# Designing a minibinder against adenylylsulfate kinase

The surface that the binder covers on this target, an adenylylsulfate kinase from Chloroflexota, is made of several short helical stretches and the loops beside them. It mixes exposed hydrophobic side chains with hydroxyl groups, charges and accessible backbone. The 73-residue minibinder meets it with its second and third helices and its C-terminal tail.

Target sequence: MKRASLIVFTGLPGAGKSSIAEAVAYELGIPVFAKDWLEATLLRCKLQPAPDGPPLGSAGYQLLTTLAERQLQLGQSVILDSVASTLSIRATWRALAQTHQAEWRVIECICSDEAAHRNRLGRRQRGIPGWHELDWSEVERVKAYYAPWDEERLILDAVNSPEDNIAAALRYLHSHSN

Starting binder: QEEELEELEERLEELLEKAEKGEITEEDFIELIKVMNEILAILMKIENKSEEEKELYDEVMRLQDEYVMFFPR

Here is the predicted structure of the unmutated complex.
């Protein structure tokens, strides 16, 4: 039986991770769960966190973790689409993959041209119900706490064509089967 | 790295105290996440952690899960 993979598409907002992750999910026939979609759903449910309780962003990570765990328990691969800005969530998901004897695969999406990055963000309309897309000031706030990745990963740059990035992701995800 | 870790721990304590008092700003929350990342980055490079380092690692891991503020929407 083929070994399952926990695959994380990560990177700053507007770096193209969602579009590439969705295309890869389609080609491989495996699910992709995106933090933004989950949080938009929570907002539409009008859930009120406790006054001193965790913020909505923590709930998004917990939902992604639960969904990934359930897939891995069934021996099924899963894609998480998330900024994954904190070292704690990265360590949690790496340990989750290890616990279920799954491959841990990281694909970091960047945009090396800042002007292009800002333009991509400003034009983005992903059709997520009830979701307001971020502006650049919000991306700058994420940049302030986004931890650098210090482990083996595939890096995709949004200045390259989507077709090339999708092909690179698929090659990366298939290469381990050797 | 030891002096850098000590400075980060002091800053972490200050930010947590502000959070407990309800005095924390959005800028403070951003710094809180960043400080936790920096502490974890240092601790993850230590191959043979002392008991104190392991306790700090576990505590910061837990805190980051509890207090992470989501800014990208």
């Amino acid at each position: 039986m083929k070994r399952a993979s926990l695959i994380v598409f990560t990177g700053l907002p507007g770096a193209g991770k969602s579009s590439i992750a969705e295309a890869v999910a389609y080609e491989l026939g495996i699910p992709v769960f995106a933090k933004d979609w989950l949080e938009a759903t929570l907002l539409r449910c009008k859930l009120q966190p406790a006054p001193d309780g965790p913020p909505l962003g923590s709930a998004g990570y917990q939902l992604l973790t639960t969904l990934a765990e359930r897939q891995l328990q069934l021996g099924q691969s899963v894609i998480l689409d998330s900024v994954a800005s904190t070292l704690s969530i990265r360590a949690t998901w790496r340990a989750l993959a290890q616990t279920h004897q799954a491959e841990w695969r990281v694909i970091e999406c960047i945009c090396s041209d800042e002007a292009a990055h800002r333009n991509r963000l400003g034009r983005r309309q992903r059709g997520i119900p009830g979701w307001h897309e971020l502006d650049w000031s919000e991306v700058e706030r994420v940049k302030a706490y986004y931890a650098p990745w210090d482990e083996e990963r595939l890096i995709l740059d949004a200045v390259n064509s989507p077709e090339d990035n999708i092909a690179a992701a698929l090659r990366y995800l298939h290469s381990h089967s050797n | 790295q030891e002096e850098e870790l000590e400075e980060l721990e002091e800053r972490l304590e200050e930010l947590l105290e502000k959070a407990e008092k309800g005095e924390i700003t959005e800028e403070d929350f951003i710094e809180l996440i960043k400080v936790m990342n920096e502490i974890l980055a240092i601790l993850m490079k230590i191959e043979n952690k002392s008991e104190e380092e392991k306790e700090l690692y576990d505590e910061v891991m837990r805190l980051q899960d509890e207090y992470v503020m989501f800014f990208p929407r």

All structures and binding effects here are computed, and only experiments could confirm them. Each trial modifies the best design so far, called the template.

## Trial 1: M61T

The M61T variant is predicted to associate with the target less readily than the template. Met61, on the binder's third helix, lies against target Ser88 and Ala91, whereas threonine reaches only Ser88. Binder Lys34 also loses touch with target Tyr145. The short, branched side chain probably covers this patch less well.

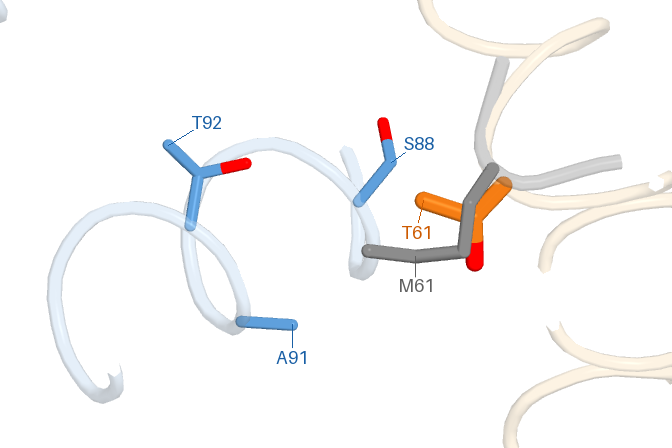
M61T near target Ser88, Ala91 and Thr92, with the old side chain gray, the new one orange and target residues blue. These views use one predicted model apiece and draw its polar contacts as dashes; some don't hold up in repeat predictions, and the text doesn't count them.

## Trial 2: Q64N

The computed effect of Q64N on binding is detrimental. Gln64, on the third helix, touches target Thr86 and hydrogen-bonds to both the side chain and backbone of Ser88. Asparagine, one methylene shorter, keeps the side-chain bond but loses the backbone bond and Thr86, which may explain the cost.

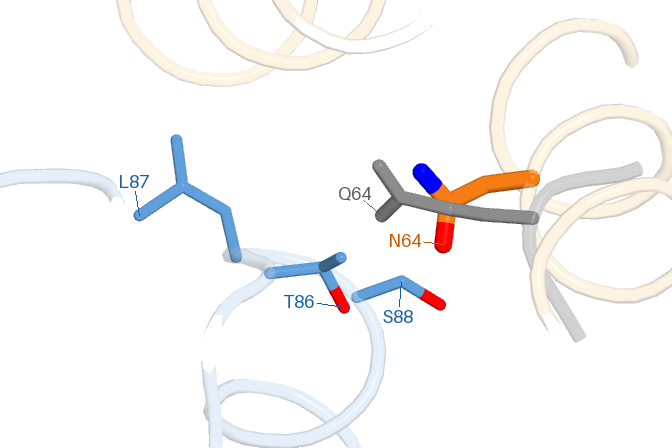
Q64N beside target Thr86, Leu87 and Ser88.

## Trial 3: K34R + L40Y + Y67E

These substitutions are expected to make binding much worse. In the template's second helix, Lys34 rests against target Tyr145, and Leu40 against Leu87 and Ser88. Binder Tyr67 has no consistent contact. The variant cannot be placed reliably on the target, and no single substitution can be blamed.

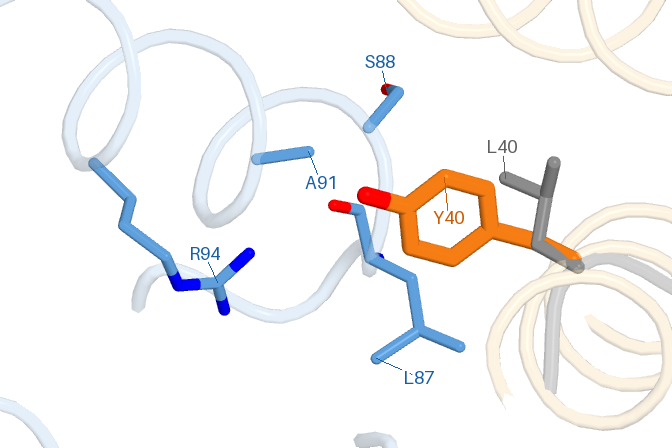
L40Y, overlaid on the earlier design's pose, with target Leu87, Ser88, Ala91 and Arg94.

## Trial 4: E26W + A41L + R73H

The binder carrying E26W + A41L + R73H underperforms the template in predicted binding. Originally, binder Glu26 forms a salt bridge with target Arg141, Ala41 grazes Leu87, and the terminal Arg73 lies against Trp131 and Leu134. Tryptophan cannot supply that salt bridge, but the variant's pose is uncertain and the substitutions' effects are inseparable.

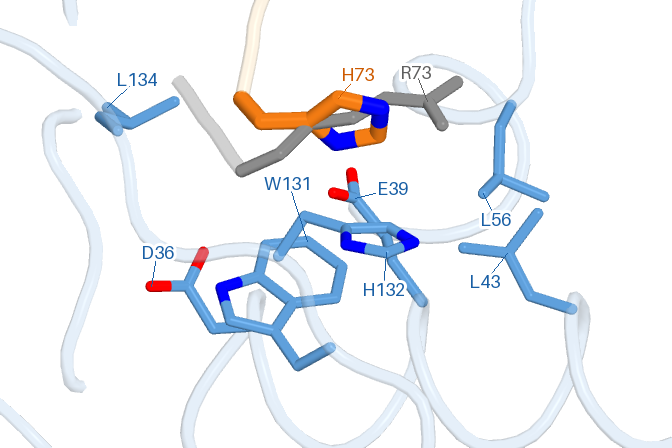
R73H among target residues including Asp36, Trp131, His132 and Leu134.

## Trial 5: L40F

Judged against the template, L40F confers diminished binding in the model. Phenylalanine keeps leucine's contact with target Leu87 but loses Ser88, while binder Met61 loses Ala91. The binder's tail gains hydrogen bonds to target Lys35 and Tyr61, without making up the difference. The rigid ring may fit here less comfortably than leucine.

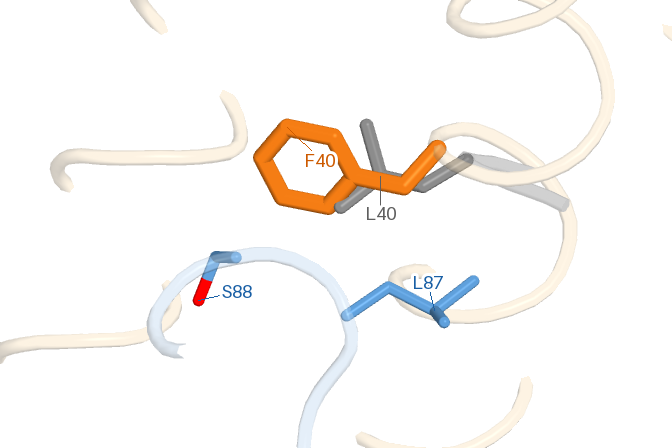
L40F next to target Leu87 and Ser88.

## Trial 6: E66I

The E66I variant is predicted to associate about as readily as the template. At this third-helix position, glutamate and isoleucine both merely brush target Pro55, so exchanging charge for hydrophobicity seems to matter little. The template stays unchanged.

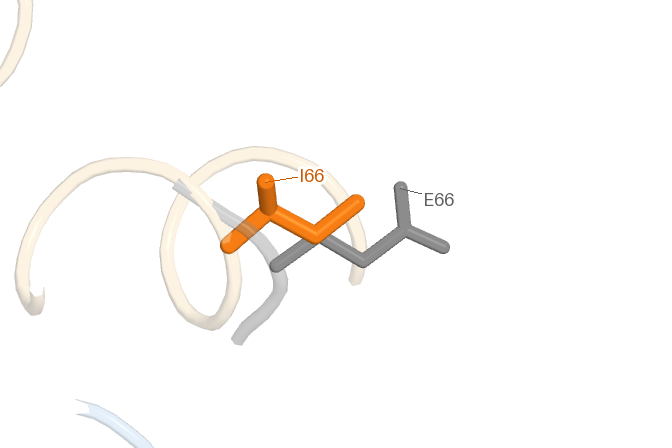
E66I, with no target residue close enough to be drawn.

## Trial 7: N37L

The modelled effect of N37L on binding is severely detrimental. Asn37, on the second helix, hydrogen-bonds to the backbone of target Leu87 and Tyr145 and touches Ala147, linking separate stretches of the target chain. Leucine is similar in size, but its side chain cannot hydrogen-bond, which likely explains why no dependable pose emerges.

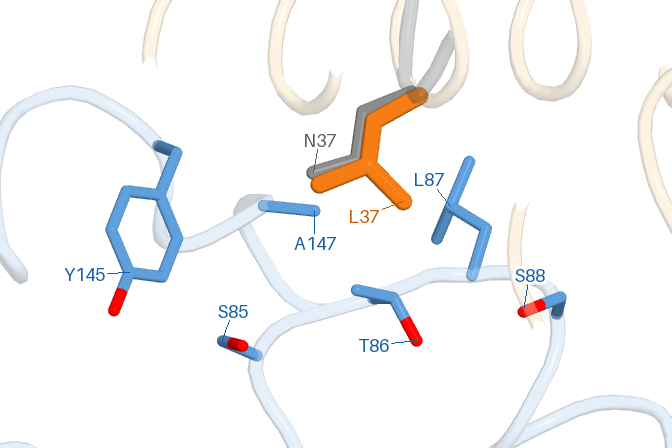
N37L, overlaid on the earlier design's pose, near target Leu87, Tyr145 and Ala147.

## Trial 8: L40Q

L40Q is expected to make the binder bind far worse. Leucine's contacts with target Leu87 and Ser88 give way to an uncertain pose. A polar amide is probably a poor partner for Leu87. Since phenylalanine also falls short, the position appears to favor leucine's shape as well as its hydrophobicity.

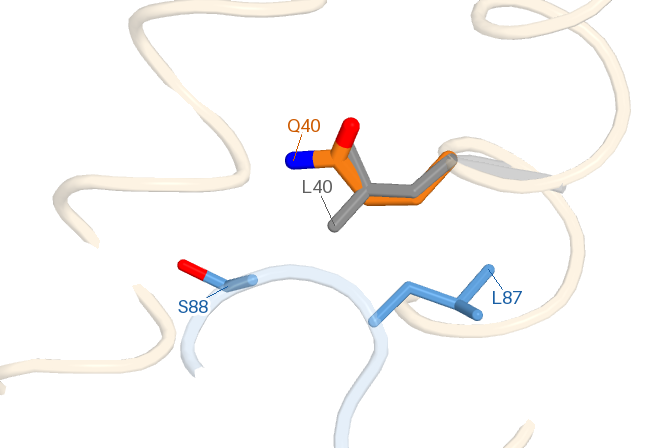
L40Q beside target Leu87 and Ser88.

## Trial 9: L63E + Q64S + E66Y

The binder carrying L63E + Q64S + E66Y outperforms the template in predicted binding and becomes the new template. Binder position 63 makes no lasting contact before or after. Ser64 still hydrogen-bonds to target Ser88 but gives up the backbone bond and Thr86. Tyr66 settles against target Pro54, where glutamate only skimmed Pro55. Binder Met69 and Phe70 also gain contacts at target Pro54, Ser58 and Gly53.

Aromatic rings pair well with prolines, so closer engagement of this loop could offset the losses at position 64. No substitution is tested alone, however, so the credit is shared.

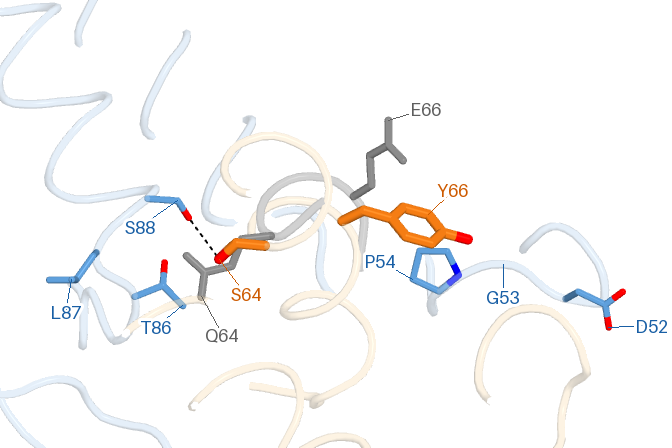
Q64S and E66Y with target Gly53, Pro54, Thr86 and Ser88.

## Trial 10: R73E

Compared with the template, R73E confers improved predicted binding and is carried forward. Arg73 lies against target Trp131 and Leu134 and hydrogen-bonds to the backbone of His132. Glutamate occupies a different site, hydrogen-bonding to target Tyr61, Ser85 and Tyr145 and touching Val83 and Val142. A carboxylate is a good acceptor for these clustered hydroxyls and plausibly anchors the tail.

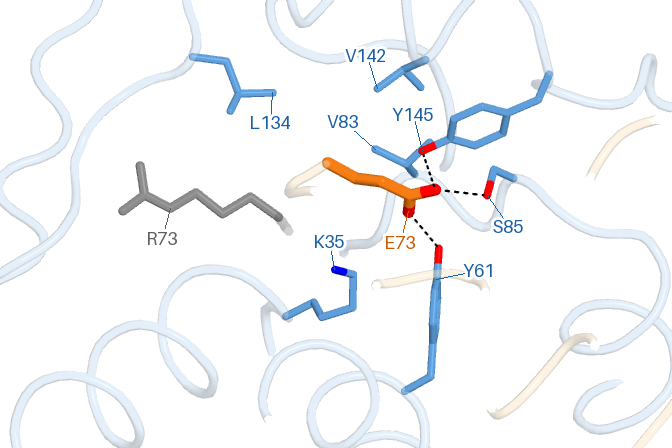
R73E among target Tyr61, Val83, Ser85, Val142 and Tyr145.

## Trial 11: F71V

The F71V variant is predicted to associate far less readily than the template. Phe71, in the tail, leans on target Arg141, while valine contacts Tyr145 instead. Binder Glu73 shifts toward target Lys35 and Ser82, losing Ser85 and Val142, and binder Val68 loses Thr86. The ring may both cover the arginine and position the tail.

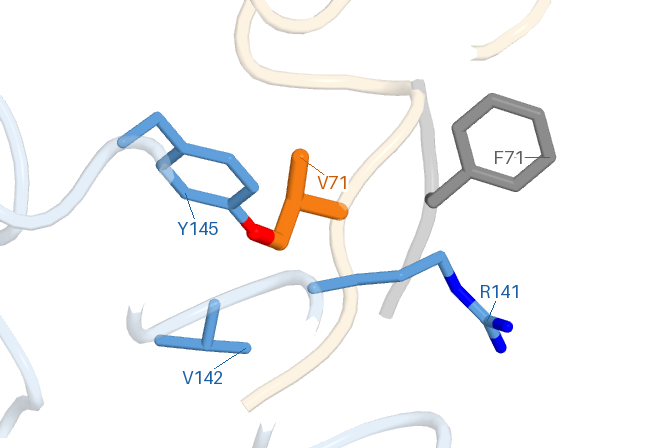
F71V near target Arg141, Val142 and Tyr145.

## Trial 12: F70G

The computed effect of F70G on binding is strongly detrimental. Phe70, at the end of the third helix, rests on target Pro55, whereas glycine only grazes Lys35, Glu39 and Gly57. Binder Glu73 loses its bonds to target Tyr61 and Ser85 and approaches the like-charged Asp36. Lost packing and added flexibility probably unsettle the tail.

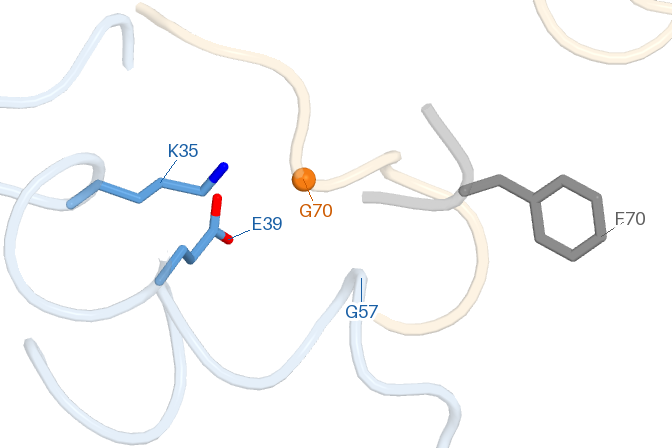
F70G, with the old binder overlaid on the new pose, near target Lys35, Glu39 and Gly57.

## Trial 13: E73F

E73F is expected to make binding much worse. Glutamate's network with target Tyr61, Ser85 and Tyr145 is reduced to a bond from the binder's backbone to Tyr145. Binder Tyr66 and Phe71 also lose target Pro54 and Arg141, respectively. A nonpolar ring apparently cannot replace the carboxylate among these hydroxyls.

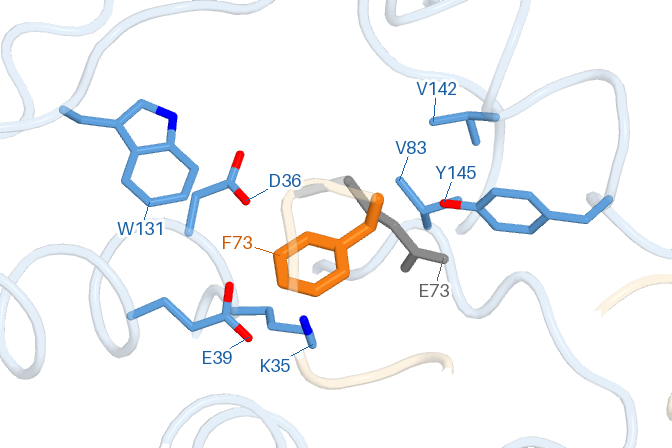
E73F with target residues including Val83, Trp131, Val142 and Tyr145.

## Trial 14: E73Q

The binder carrying E73Q falls far behind the template in modelled binding. Glutamine loses the hydrogen-bond network and only brushes target Leu134, Val142 and Tyr145. Binder Phe70 gains contacts, but Asp65, Val68 and Phe71 lose theirs with target Ser88, Thr86 and Arg141. Glutamine closely resembles glutamate in shape, suggesting that the site needs the charge or the paired acceptor oxygens.

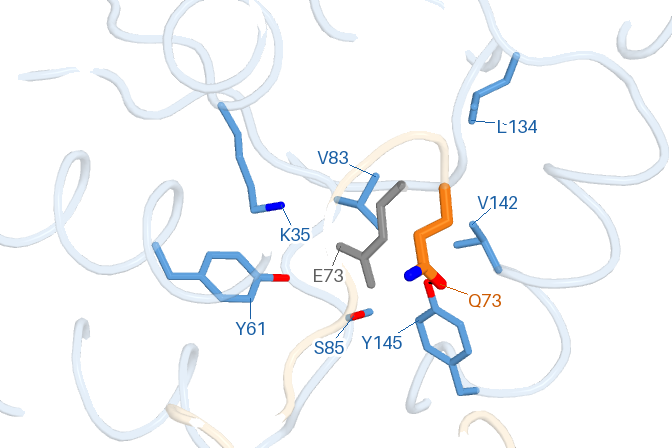
E73Q near target Tyr61, Ser85, Leu134, Val142 and Tyr145.

## Trial 15: M69G

Judged against the template, M69G confers improved binding in the model and is kept. Met69, late in the third helix, contacts target Lys35, Gly57, Ser58 and Tyr61. Glycine trades that packing for a backbone-to-backbone hydrogen bond with Gly57. Removing the side chain probably lets the main chains approach more closely.

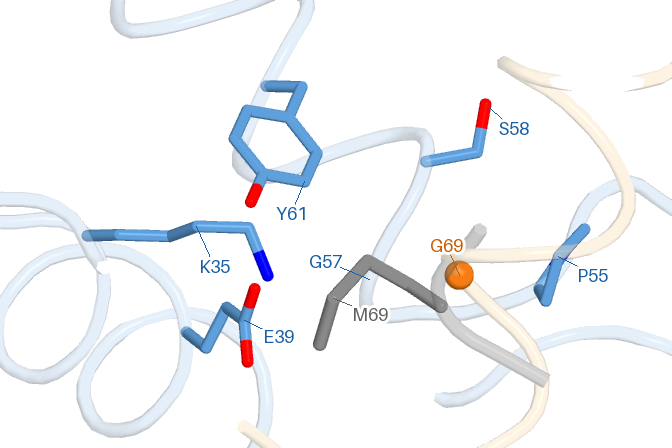
M69G beside target Lys35, Gly57, Ser58 and Tyr61.

## Trial 16: I33L

The I33L variant is predicted to associate less readily than the template. Isoleucine and leucine both touch target Tyr145 from the second helix, so the contacts do not explain the difference.

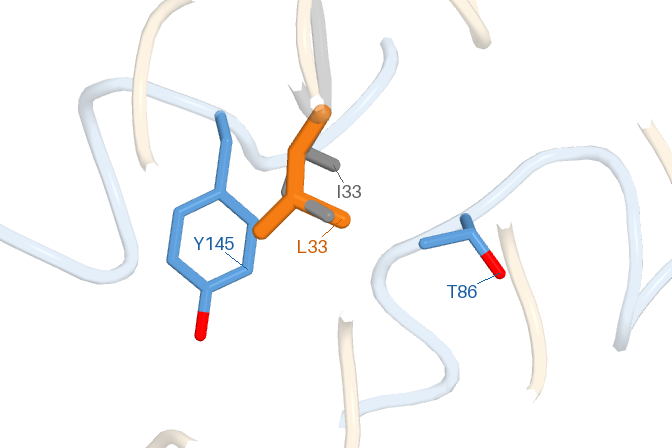
I33L near target Thr86 and Tyr145.

## The final design

The best design comes from trial 15 and carries L63E + Q64S + E66Y + M69G + R73E. It is predicted to bind far better than the starting binder, with a confidently modelled interface.

Final binder: QEEELEELEERLEELLEKAEKGEITEEDFIELIKVMNEILAILMKIENKSEEEKELYDEVMRESDYYVGFFPE

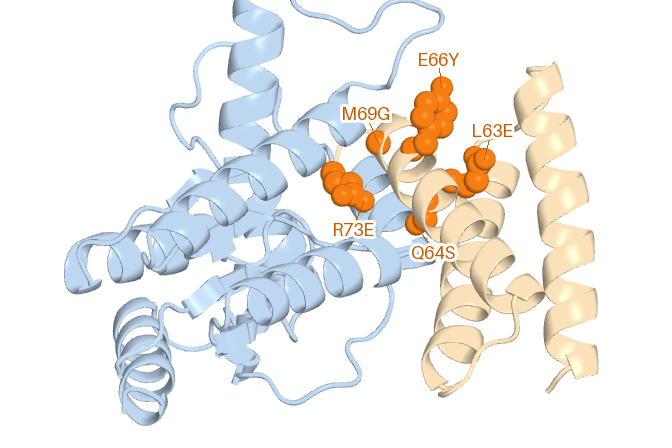
The final complex, with the target pale blue, the binder pale orange and side chains that differ from the start as orange spheres.

## What this target wants from a binder

Along the second helix, the predictions favor Asn37 for bonding to the target backbone, Leu40 against target Leu87, and isoleucine over leucine at position 33, beside target Tyr145. Binder Phe29 and Ile30 add hydrophobic cover and Glu26 pairs with target Arg141, though none of these is tested alone.

On the third helix, they favor the long Met61 and hydrogen bonds from Ser64 and Asp65 at target Ser88. Binder Tyr66 and Phe70 present rings to the target's Pro54–Pro55 loop, with firmer evidence for Phe70, while Gly69 leaves room for backbone pairing. In the tail, they favor Phe71 against target Arg141 and a carboxylate at position 73 facing target Tyr61, Ser85 and Tyr145.

The predictions argue against a nonpolar replacement for binder Asn37, polar or aromatic residues at 40, threonine at 61, methionine's bulk at 69, removing the ring at 70 or 71, and giving up the negative charge at 73.